# Mutating a minibinder against the chaperone DnaJ

The target was the molecular chaperone DnaJ from Gammaproteobacteria.

Target sequence: MKYLLSLLFIILLPGTVYGEDLGYAGYNKEGQSVGEKLSELKGDKSFNVYEQGGWTIASSQDGVMYSFTPENHPAHPAYVERRVIEREGAVYIDMSARCGASKAACDDLVRSFQELNKKIIQNMGG

Starting binder sequence: MSKILLMLPVPINDGGDYVLLPVEVDINDTKDIQKIADLIEKYNISIKDVFKAFKKVENSLDDPKEKIELRKYTAQFGGFVSAYFALKKLN

Folding the sequences together gives this model.
């Protein structure tokens, strides 16, 4: 006697759902620390470094901007790099970040800048 | 083209009345972005109105290359004012 037993158990596991990988770098590896990046930019004459609202900002003539968290920020130390780019007649804001605090704090930092960038582009397009 | 003229509406009361402030900007000089941000703060100019002023200048240009360069500058302005004004509120 043949029988086909095709019991497909779809097991819904209760558990912690980790959020998306937002693509930022942690403190540890592949490049400079947050402090080393700031020191580099302070020594680079193509960058104007200033303080605004507790943040340290470094901006260049060719449209690169770094925003370094203030000491009391939940994601501190971190920075967000933004770059204005053009592709096929359209203008975009390209973004990267370095943040090794908690995942929640770093994700909130990155999402807040993603929202700011979206509003900038929306205001440009009307 | 390296210099543009922005016509920025400066509010003069709470009723929506304004005067236009002419601001000459060199689009090859990002330090002029700081000048614009300082004027926004000093005169309580709407950031949205500044983007509209940039768009009016862009619409007056015939050369697509010049339009693209102006759009790049406008995005740099947007990046700057987000740091200059919005980040204060994130602290």
């Amino acid at each position: 006697m043949k029988y086909l037993l095709s019991l497909l158990f779809i097991i819904l596991l209760p558990g912690t759902v980790y959020g998306e990988d937002l693509g930022y770098a942690g403190y540890n590896k592949e490049g400079q620390s947050v402090g080393e990046k700031l020191s580099e930019l302070k020594g680079d004459k193509s960058f104007n470094v200033y303080e605004q609202g507790g943040w340290t900002i470094a901006s260049s003539q060719d449209g690169v901007m770094y925003s370094f968290t203030p000491e009391n920020h939940p994601a501190h130390p971190a920075y967000v790099e933004r770059r204005v780019i053009e592709r096929e007649g359209a203008v975009y804001i390209d973004m990267s970040a370095r943040c090794g605090a908690s995942k929640a704090a770093c994700d909130d930092l990155v999402r807040s800048f993603q929202e700011l960038n979206k509003k900038i582009i929306q205001n440009m397009g009307g | 083209m390296s210099k543009i003229l922005l016509m920025l509406p400066v509010p003069i009361n709470d009723g929506g009345d304004y005067v236009l402030l002419p601001v000459e900007v060199d689009i090859n000089d990002t330090k002029d972005i700081q000048k614009i941000a300082d004027l926004i703060e000093k005169y309580n100019i709407s950031i949205k109105d500044v983007f509209k002023a940039f768009k009016k200048v862009e619409n007056s240009l015939d050369d697509p290359k010049e339009k693209i360069e102006l759009r790049k500058y406008t995005a740099q302005f947007g990046g700057f004012v987000s740091a200059y004004f919005a980040l204060k509120k994130l602290n």

All structures and changes in binding were predicted by computation, and none was confirmed by measurement.

## The patch around target M124

The first variant carried T74→Y in the binder's third helix, where threonine lay against target M124. With this mutation present, the predicted hold on the target loosened sharply. No reliable bound pose emerged, perhaps because the site had no room for an aromatic ring. The starting design remained the parent sequence, the best so far and the basis for the next variant.

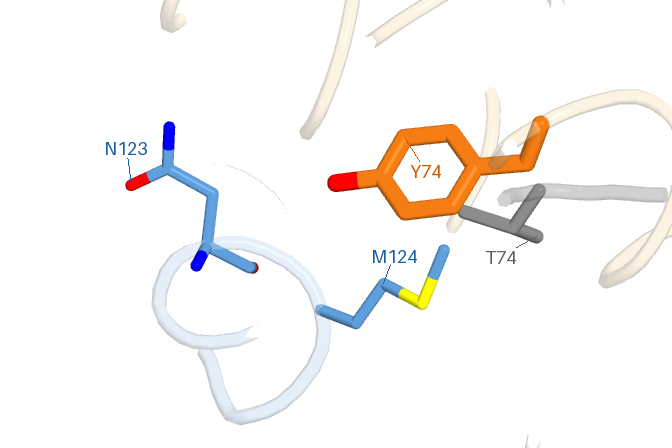
T74→Y beside target N123 and M124, with the old side chain gray, the new one orange and target residues blue. Throughout, dashed lines are the polar contacts of just the one model drawn; the text follows the consensus of the predictions, so the two can differ.

A75→Y/G79→D altered the same helix, where A75 touched target V84 and M124 and the G79 backbone hydrogen-bonded to target R82. The pair amounted to a large predicted loss and was dropped. The complex could not be modelled with confidence. Crowding by tyrosine or burial of the aspartate's charge could each have been responsible.

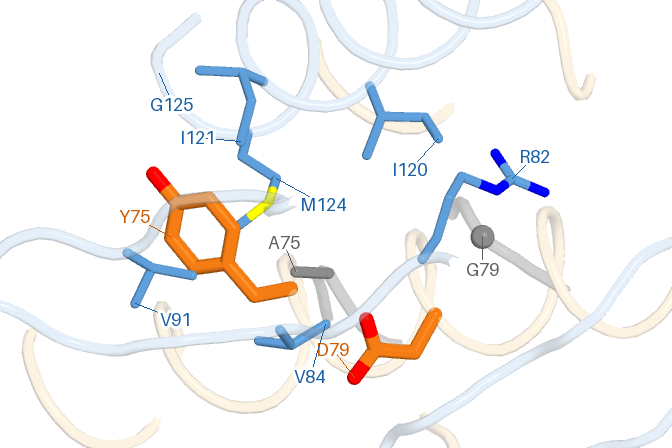
A75→Y/G79→D, overlaid on the parent's pose, near target R82, V84, I120 and M124.

F51→T/Y84→H replaced two aromatic residues: F51, in the second helix, contacted target I120, N123 and M124, while Y84, in the third, rested on target Q52. This form was predicted to perform far worse than the parent sequence. Its placement was uncertain, and although lost nonpolar surface was a plausible cause, the two mutations could not be judged separately.

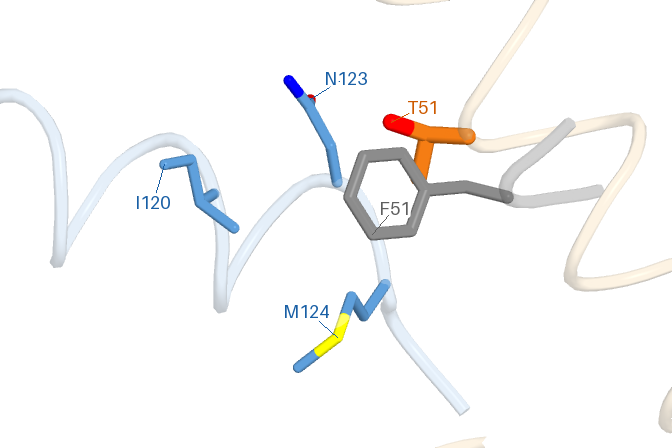
F51→T beside target I120, N123 and M124.

F51→L changed only the phenylalanine facing target I120, N123 and M124. In expected binding, it made the binder far inferior to the parent sequence. No dependable pose was found. Since leucine is also hydrophobic, the patch probably needed the reach or flat face of the ring.

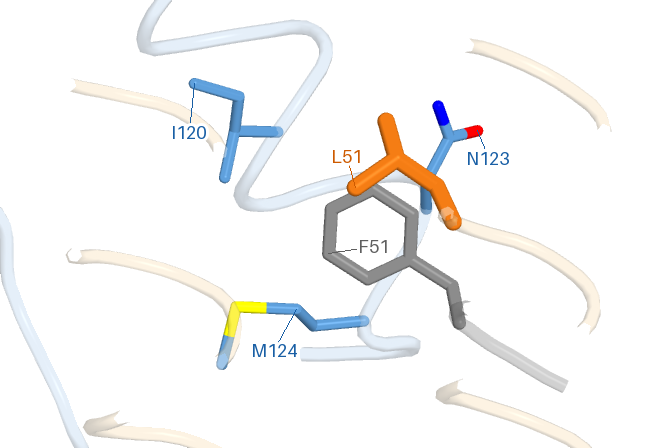
F51→L beside target I120, N123 and M124.

## Target loops at Q61 and G89 and the nearby strands

T30→I/R71→Q changed two hydrogen-bonding residues. T30, in the first helix, bonded to target Q61 through both backbone and side chain; R71, in the third, bonded to the backbone of target G89 and touched M124. Computed binding strength was far lower than for the parent sequence, with no trustworthy pose. Isoleucine lacks a hydroxyl and glutamine is shorter than arginine, so either could have cost a bond.

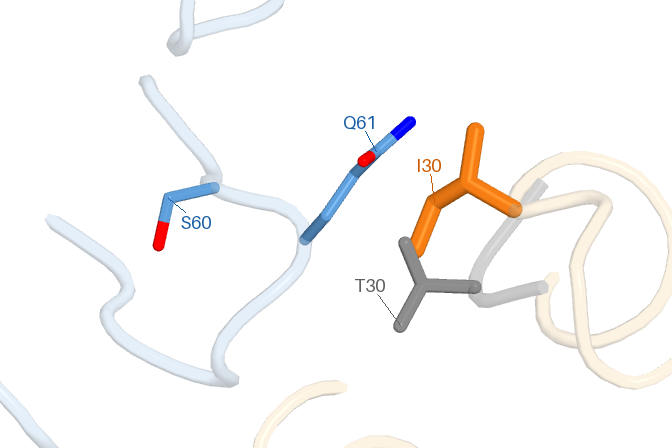
T30→I beside target S60 and Q61.

T30→V/G78→A replaced the threonine bonded to target Q61 and a third-helix glycine that only grazed target I120. The calculation made this a heavy loss for binding and left the pose unresolved. Valine keeps threonine's shape without its polarity, which may have mattered, but so may the added methyl group at position 78.

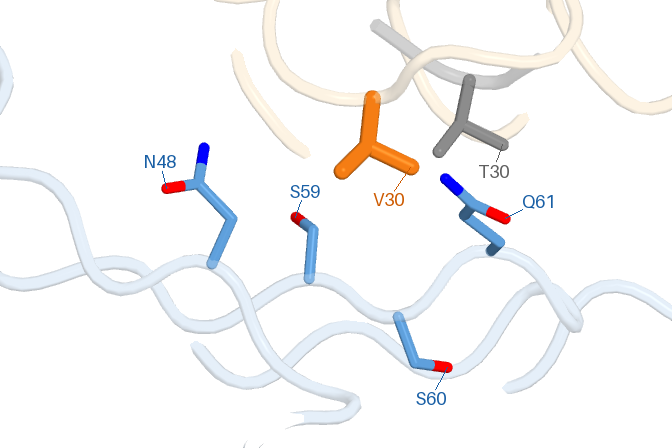
T30→V near target N48, S59, S60 and Q61.

K72→N shortened a third-helix lysine that lay along target V84 and E86. With asparagine in place, the modelled grip weakened greatly. No new contacts could be assigned, but lysine's long chain and positive charge plausibly suited a valine next to a glutamate.

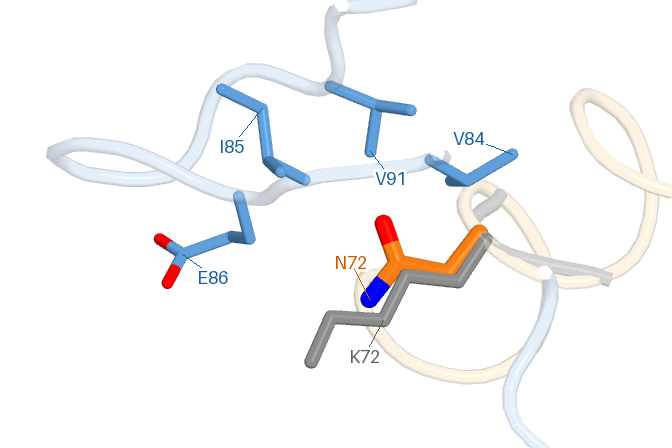
K72→N, overlaid on the parent's pose, near target V84, E86 and V91.

I68→R replaced a third-helix isoleucine packed against target E86 and G89. The arginine form performed far worse than the parent sequence in the prediction and had no well-defined pose. A nearby glutamate does not guarantee a useful salt bridge, and compact nonpolar packing may have been worth more here.

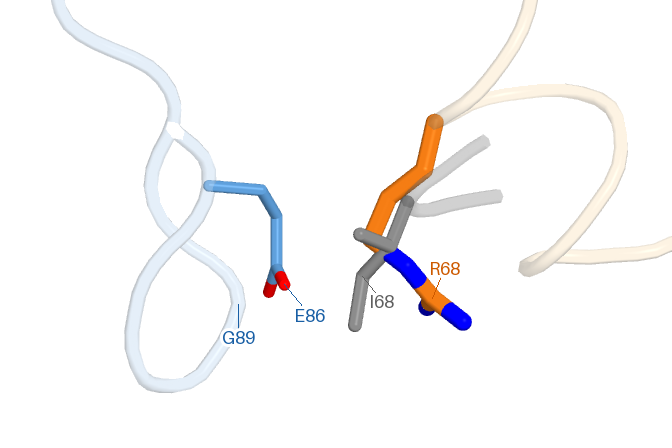
I68→R beside target E86 and G89.

Q76→G/L87→R changed two third-helix residues, Q76 against target G63 and V84, and L87 against target W55. In computed binding, the pair left the binder far inferior to the parent sequence, without a credible pose. Glycine removes packing and tends to destabilize helices, while arginine brought charge to a hydrophobic contact; either might explain the result.

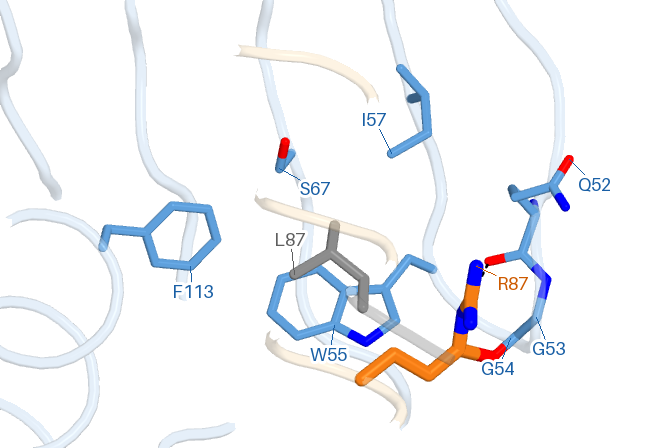
L87→R near target Q52, W55, I57 and F113.

R71→Y exchanged only the arginine that reached the backbone of target G89 and leaned on M124. Predicted binding strength fell far below that of the parent sequence. The binder could not be placed reliably, possibly because a rigid ring could not reproduce arginine's flexible reach to the loop.

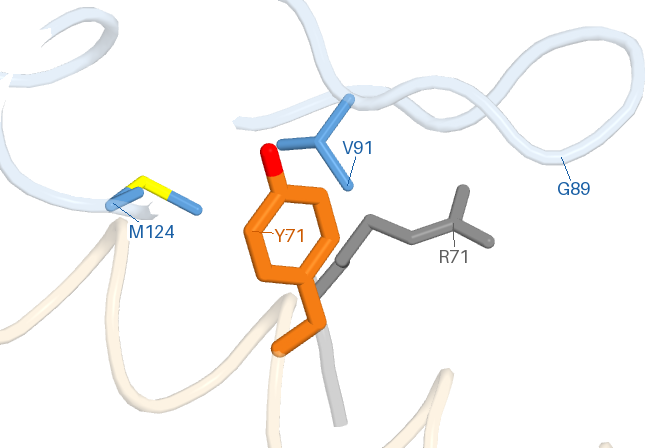
R71→Y near target G89, V91 and M124.

A75→G/L87→I removed the methyl group touching target V84 and M124 and rebranched the side chain on target W55. Together they were a major predicted loss, and the bound geometry was uncertain. Such small changes suggested a close fit at one or both sites, although a less stable helix was also possible.

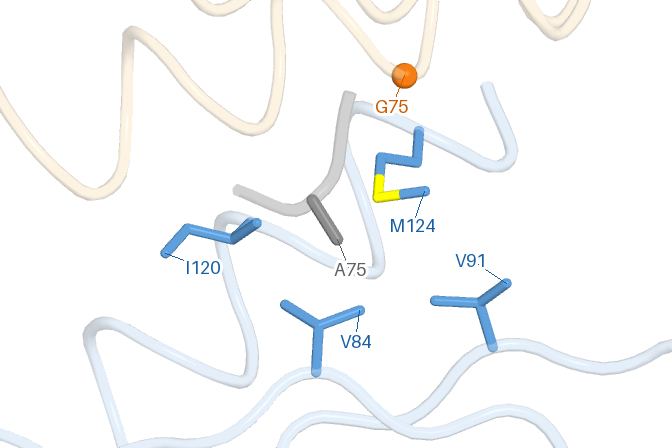
A75→G, overlaid on the parent's pose, near target V84, V91, I120 and M124.

T30→E put an acidic residue in place of the threonine bonded to target Q61. With glutamate there, the expected hold was much looser. No convincing pose remained, and the side chain may have been too long or too charged for this loop. The starting design was still the parent sequence.

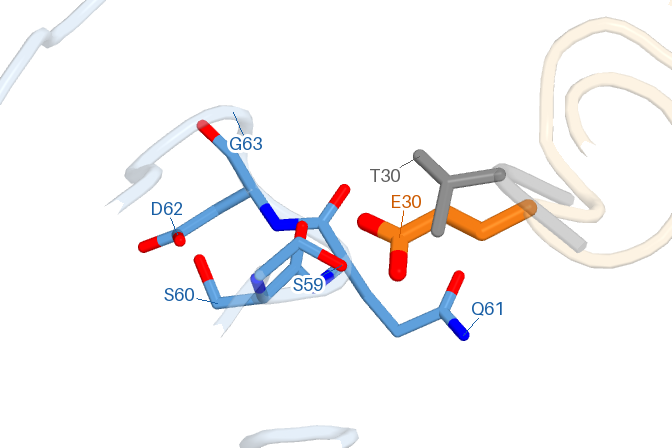
T30→E, overlaid on the parent's pose, near target S60, Q61 and D62.

T30→N/Y84→F placed an amide at the contact with target Q61 and removed the hydroxyl from the ring on target Q52. This form was predicted to perform better than the parent sequence and took its place. N30 kept the backbone bond to target Q61 and bonded to the backbone of S60, while F84 touched target Q52, G53, W55 and I57. Either mutation could have supplied the gain, though a preference for small, neutral, polar residues would fit every variant at position 30.

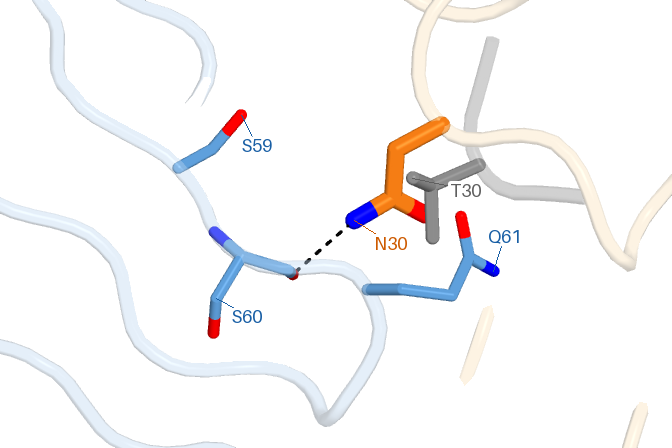
T30→N beside target S59, S60 and Q61.

## The surface around target R82 and L116

S82→Q lengthened a third-helix serine that hydrogen-bonded to target R82 and touched L116. In predicted binding, it made the binder inferior to the new parent sequence, and it was set aside. Glutamine kept both contacts and reached target F113, but binder N30 lost its backbone bond to target Q61. The larger residue may have shifted how the binder sat.

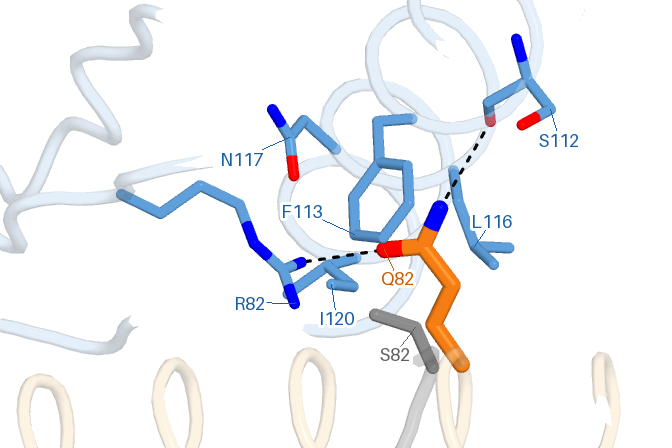
S82→Q near target R82, F113, L116 and I120.

D38→Q/A83→I combined a first-helix position lacking any persistent target contact with a third-helix alanine that now touched target W55. Computed binding strength was about level with that of the parent sequence, which was retained. Q38 made no lasting contact either, and I83 met target F113 instead of W55, apparently trading one nonpolar contact for another.

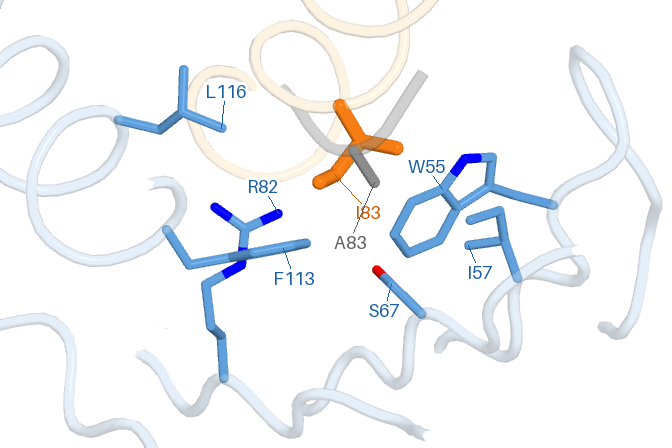
A83→I near target W55, I57 and F113.

G79→L gave a side chain to the third-helix glycine whose backbone bonded to target R82. With leucine present, the predicted hold tightened greatly, and this variant became the parent sequence. L79 packed against target M65, R82, V84 and I93. Binder N30 also gained a bond to the backbone of target Q61, while binder Q34 lost contact with target Y50. Leucine probably filled a largely hydrophobic hollow that glycine had left empty, outweighing the lost bond to R82.

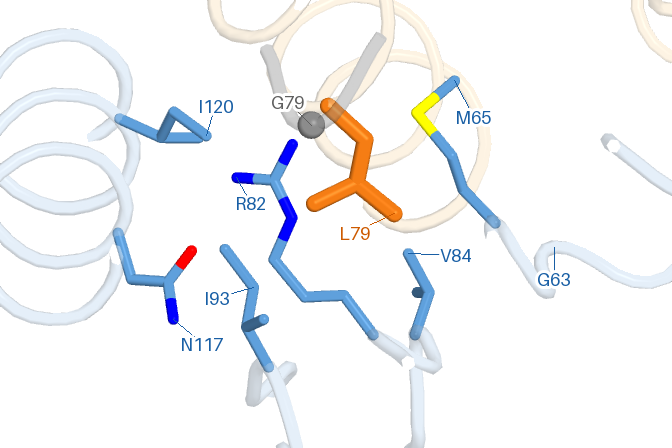
G79→L among target M65, R82, V84 and I93.

S82→Q was then made alongside L79, again replacing a serine that bonded to target R82 and touched L116. It was a predicted gain for binding and was carried forward. Q82 kept those contacts, bonded to the backbone of target L116 and packed on I120. Binder L79 exchanged target V84 for I120, binder F80 reached target S59, and the L87 backbone bonded to target W55, although N30 lost its recent bond to the Q61 backbone. Leucine may have reseated the helix so that glutamine fitted, showing how a mutation's effect can depend on its neighbours.

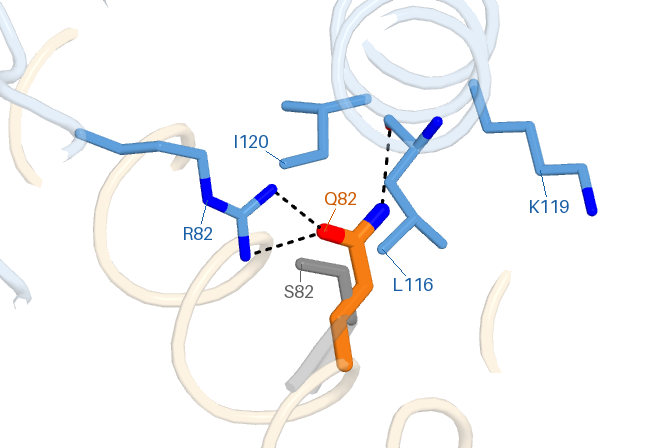
S82→Q near target R82, L116, K119 and I120.

## The edge near target H73 and F113

A86→D/L90→K introduced charges near the end of the third helix. A86 only brushed target L116, whereas L90 packed on target S112 and F113 and bonded through its backbone to H73. This form performed worse than the parent sequence in the model and was discarded. D86 remained marginal and K90 held no stable contact; binder F80 lost target S59 and M65, and binder F84 lost target Q52. Losing the leucine anchor was a likely cause, though the aspartate could have contributed.

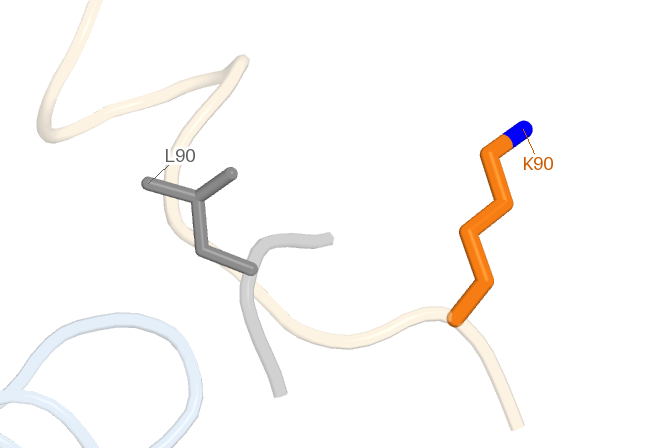
L90→K, with the parent binder overlaid on the new pose and no target residue close enough to draw.

## The whole interface

The best design carried T30→N/G79→L/S82→Q/Y84→F and was predicted to bind far better than the starting design, with a confidently modelled interface.

Final binder sequence: MSKILLMLPVPINDGGDYVLLPVEVDINDNKDIQKIADLIEKYNISIKDVFKAFKKVENSLDDPKEKIELRKYTAQFGLFVQAFFALKKLN

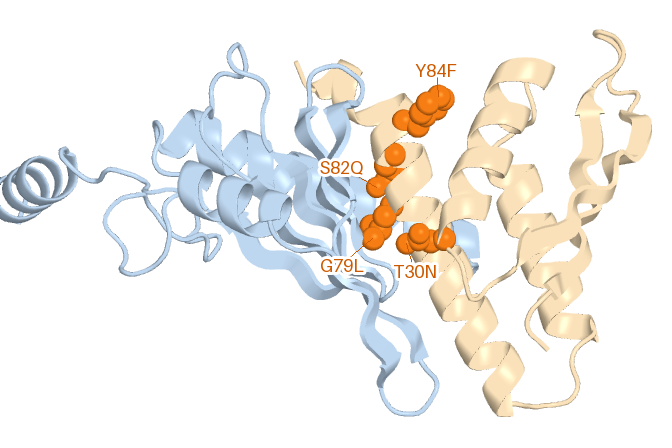
The final complex, with the target pale blue, the binder pale orange and the mutated side chains as orange spheres.

The predictions favored a third helix with closely fitted nonpolar side chains. The clearest gain came from leucine at binder position 79, facing target M65, R82 and I120; glutamine at 82 helped only once that leucine was present. Asparagine at 30, bonded to the target's Q61 loop, and phenylalanine at 84 were favored as a pair.

Elsewhere, the predictions favored keeping the binder's aromatic F51 and compact T74 against target M124, nonpolar I68 and long, basic R71 at the target's G89 loop, and K72 along target V84. Support for binder A75, Q76, L87 and L90 came only from paired mutations. The changes to avoid were rings at 71 or 74, shorter side chains at 51 or 72, glutamate at 30, arginine at 68 and, less certainly, new charges at 79, 87 or 90.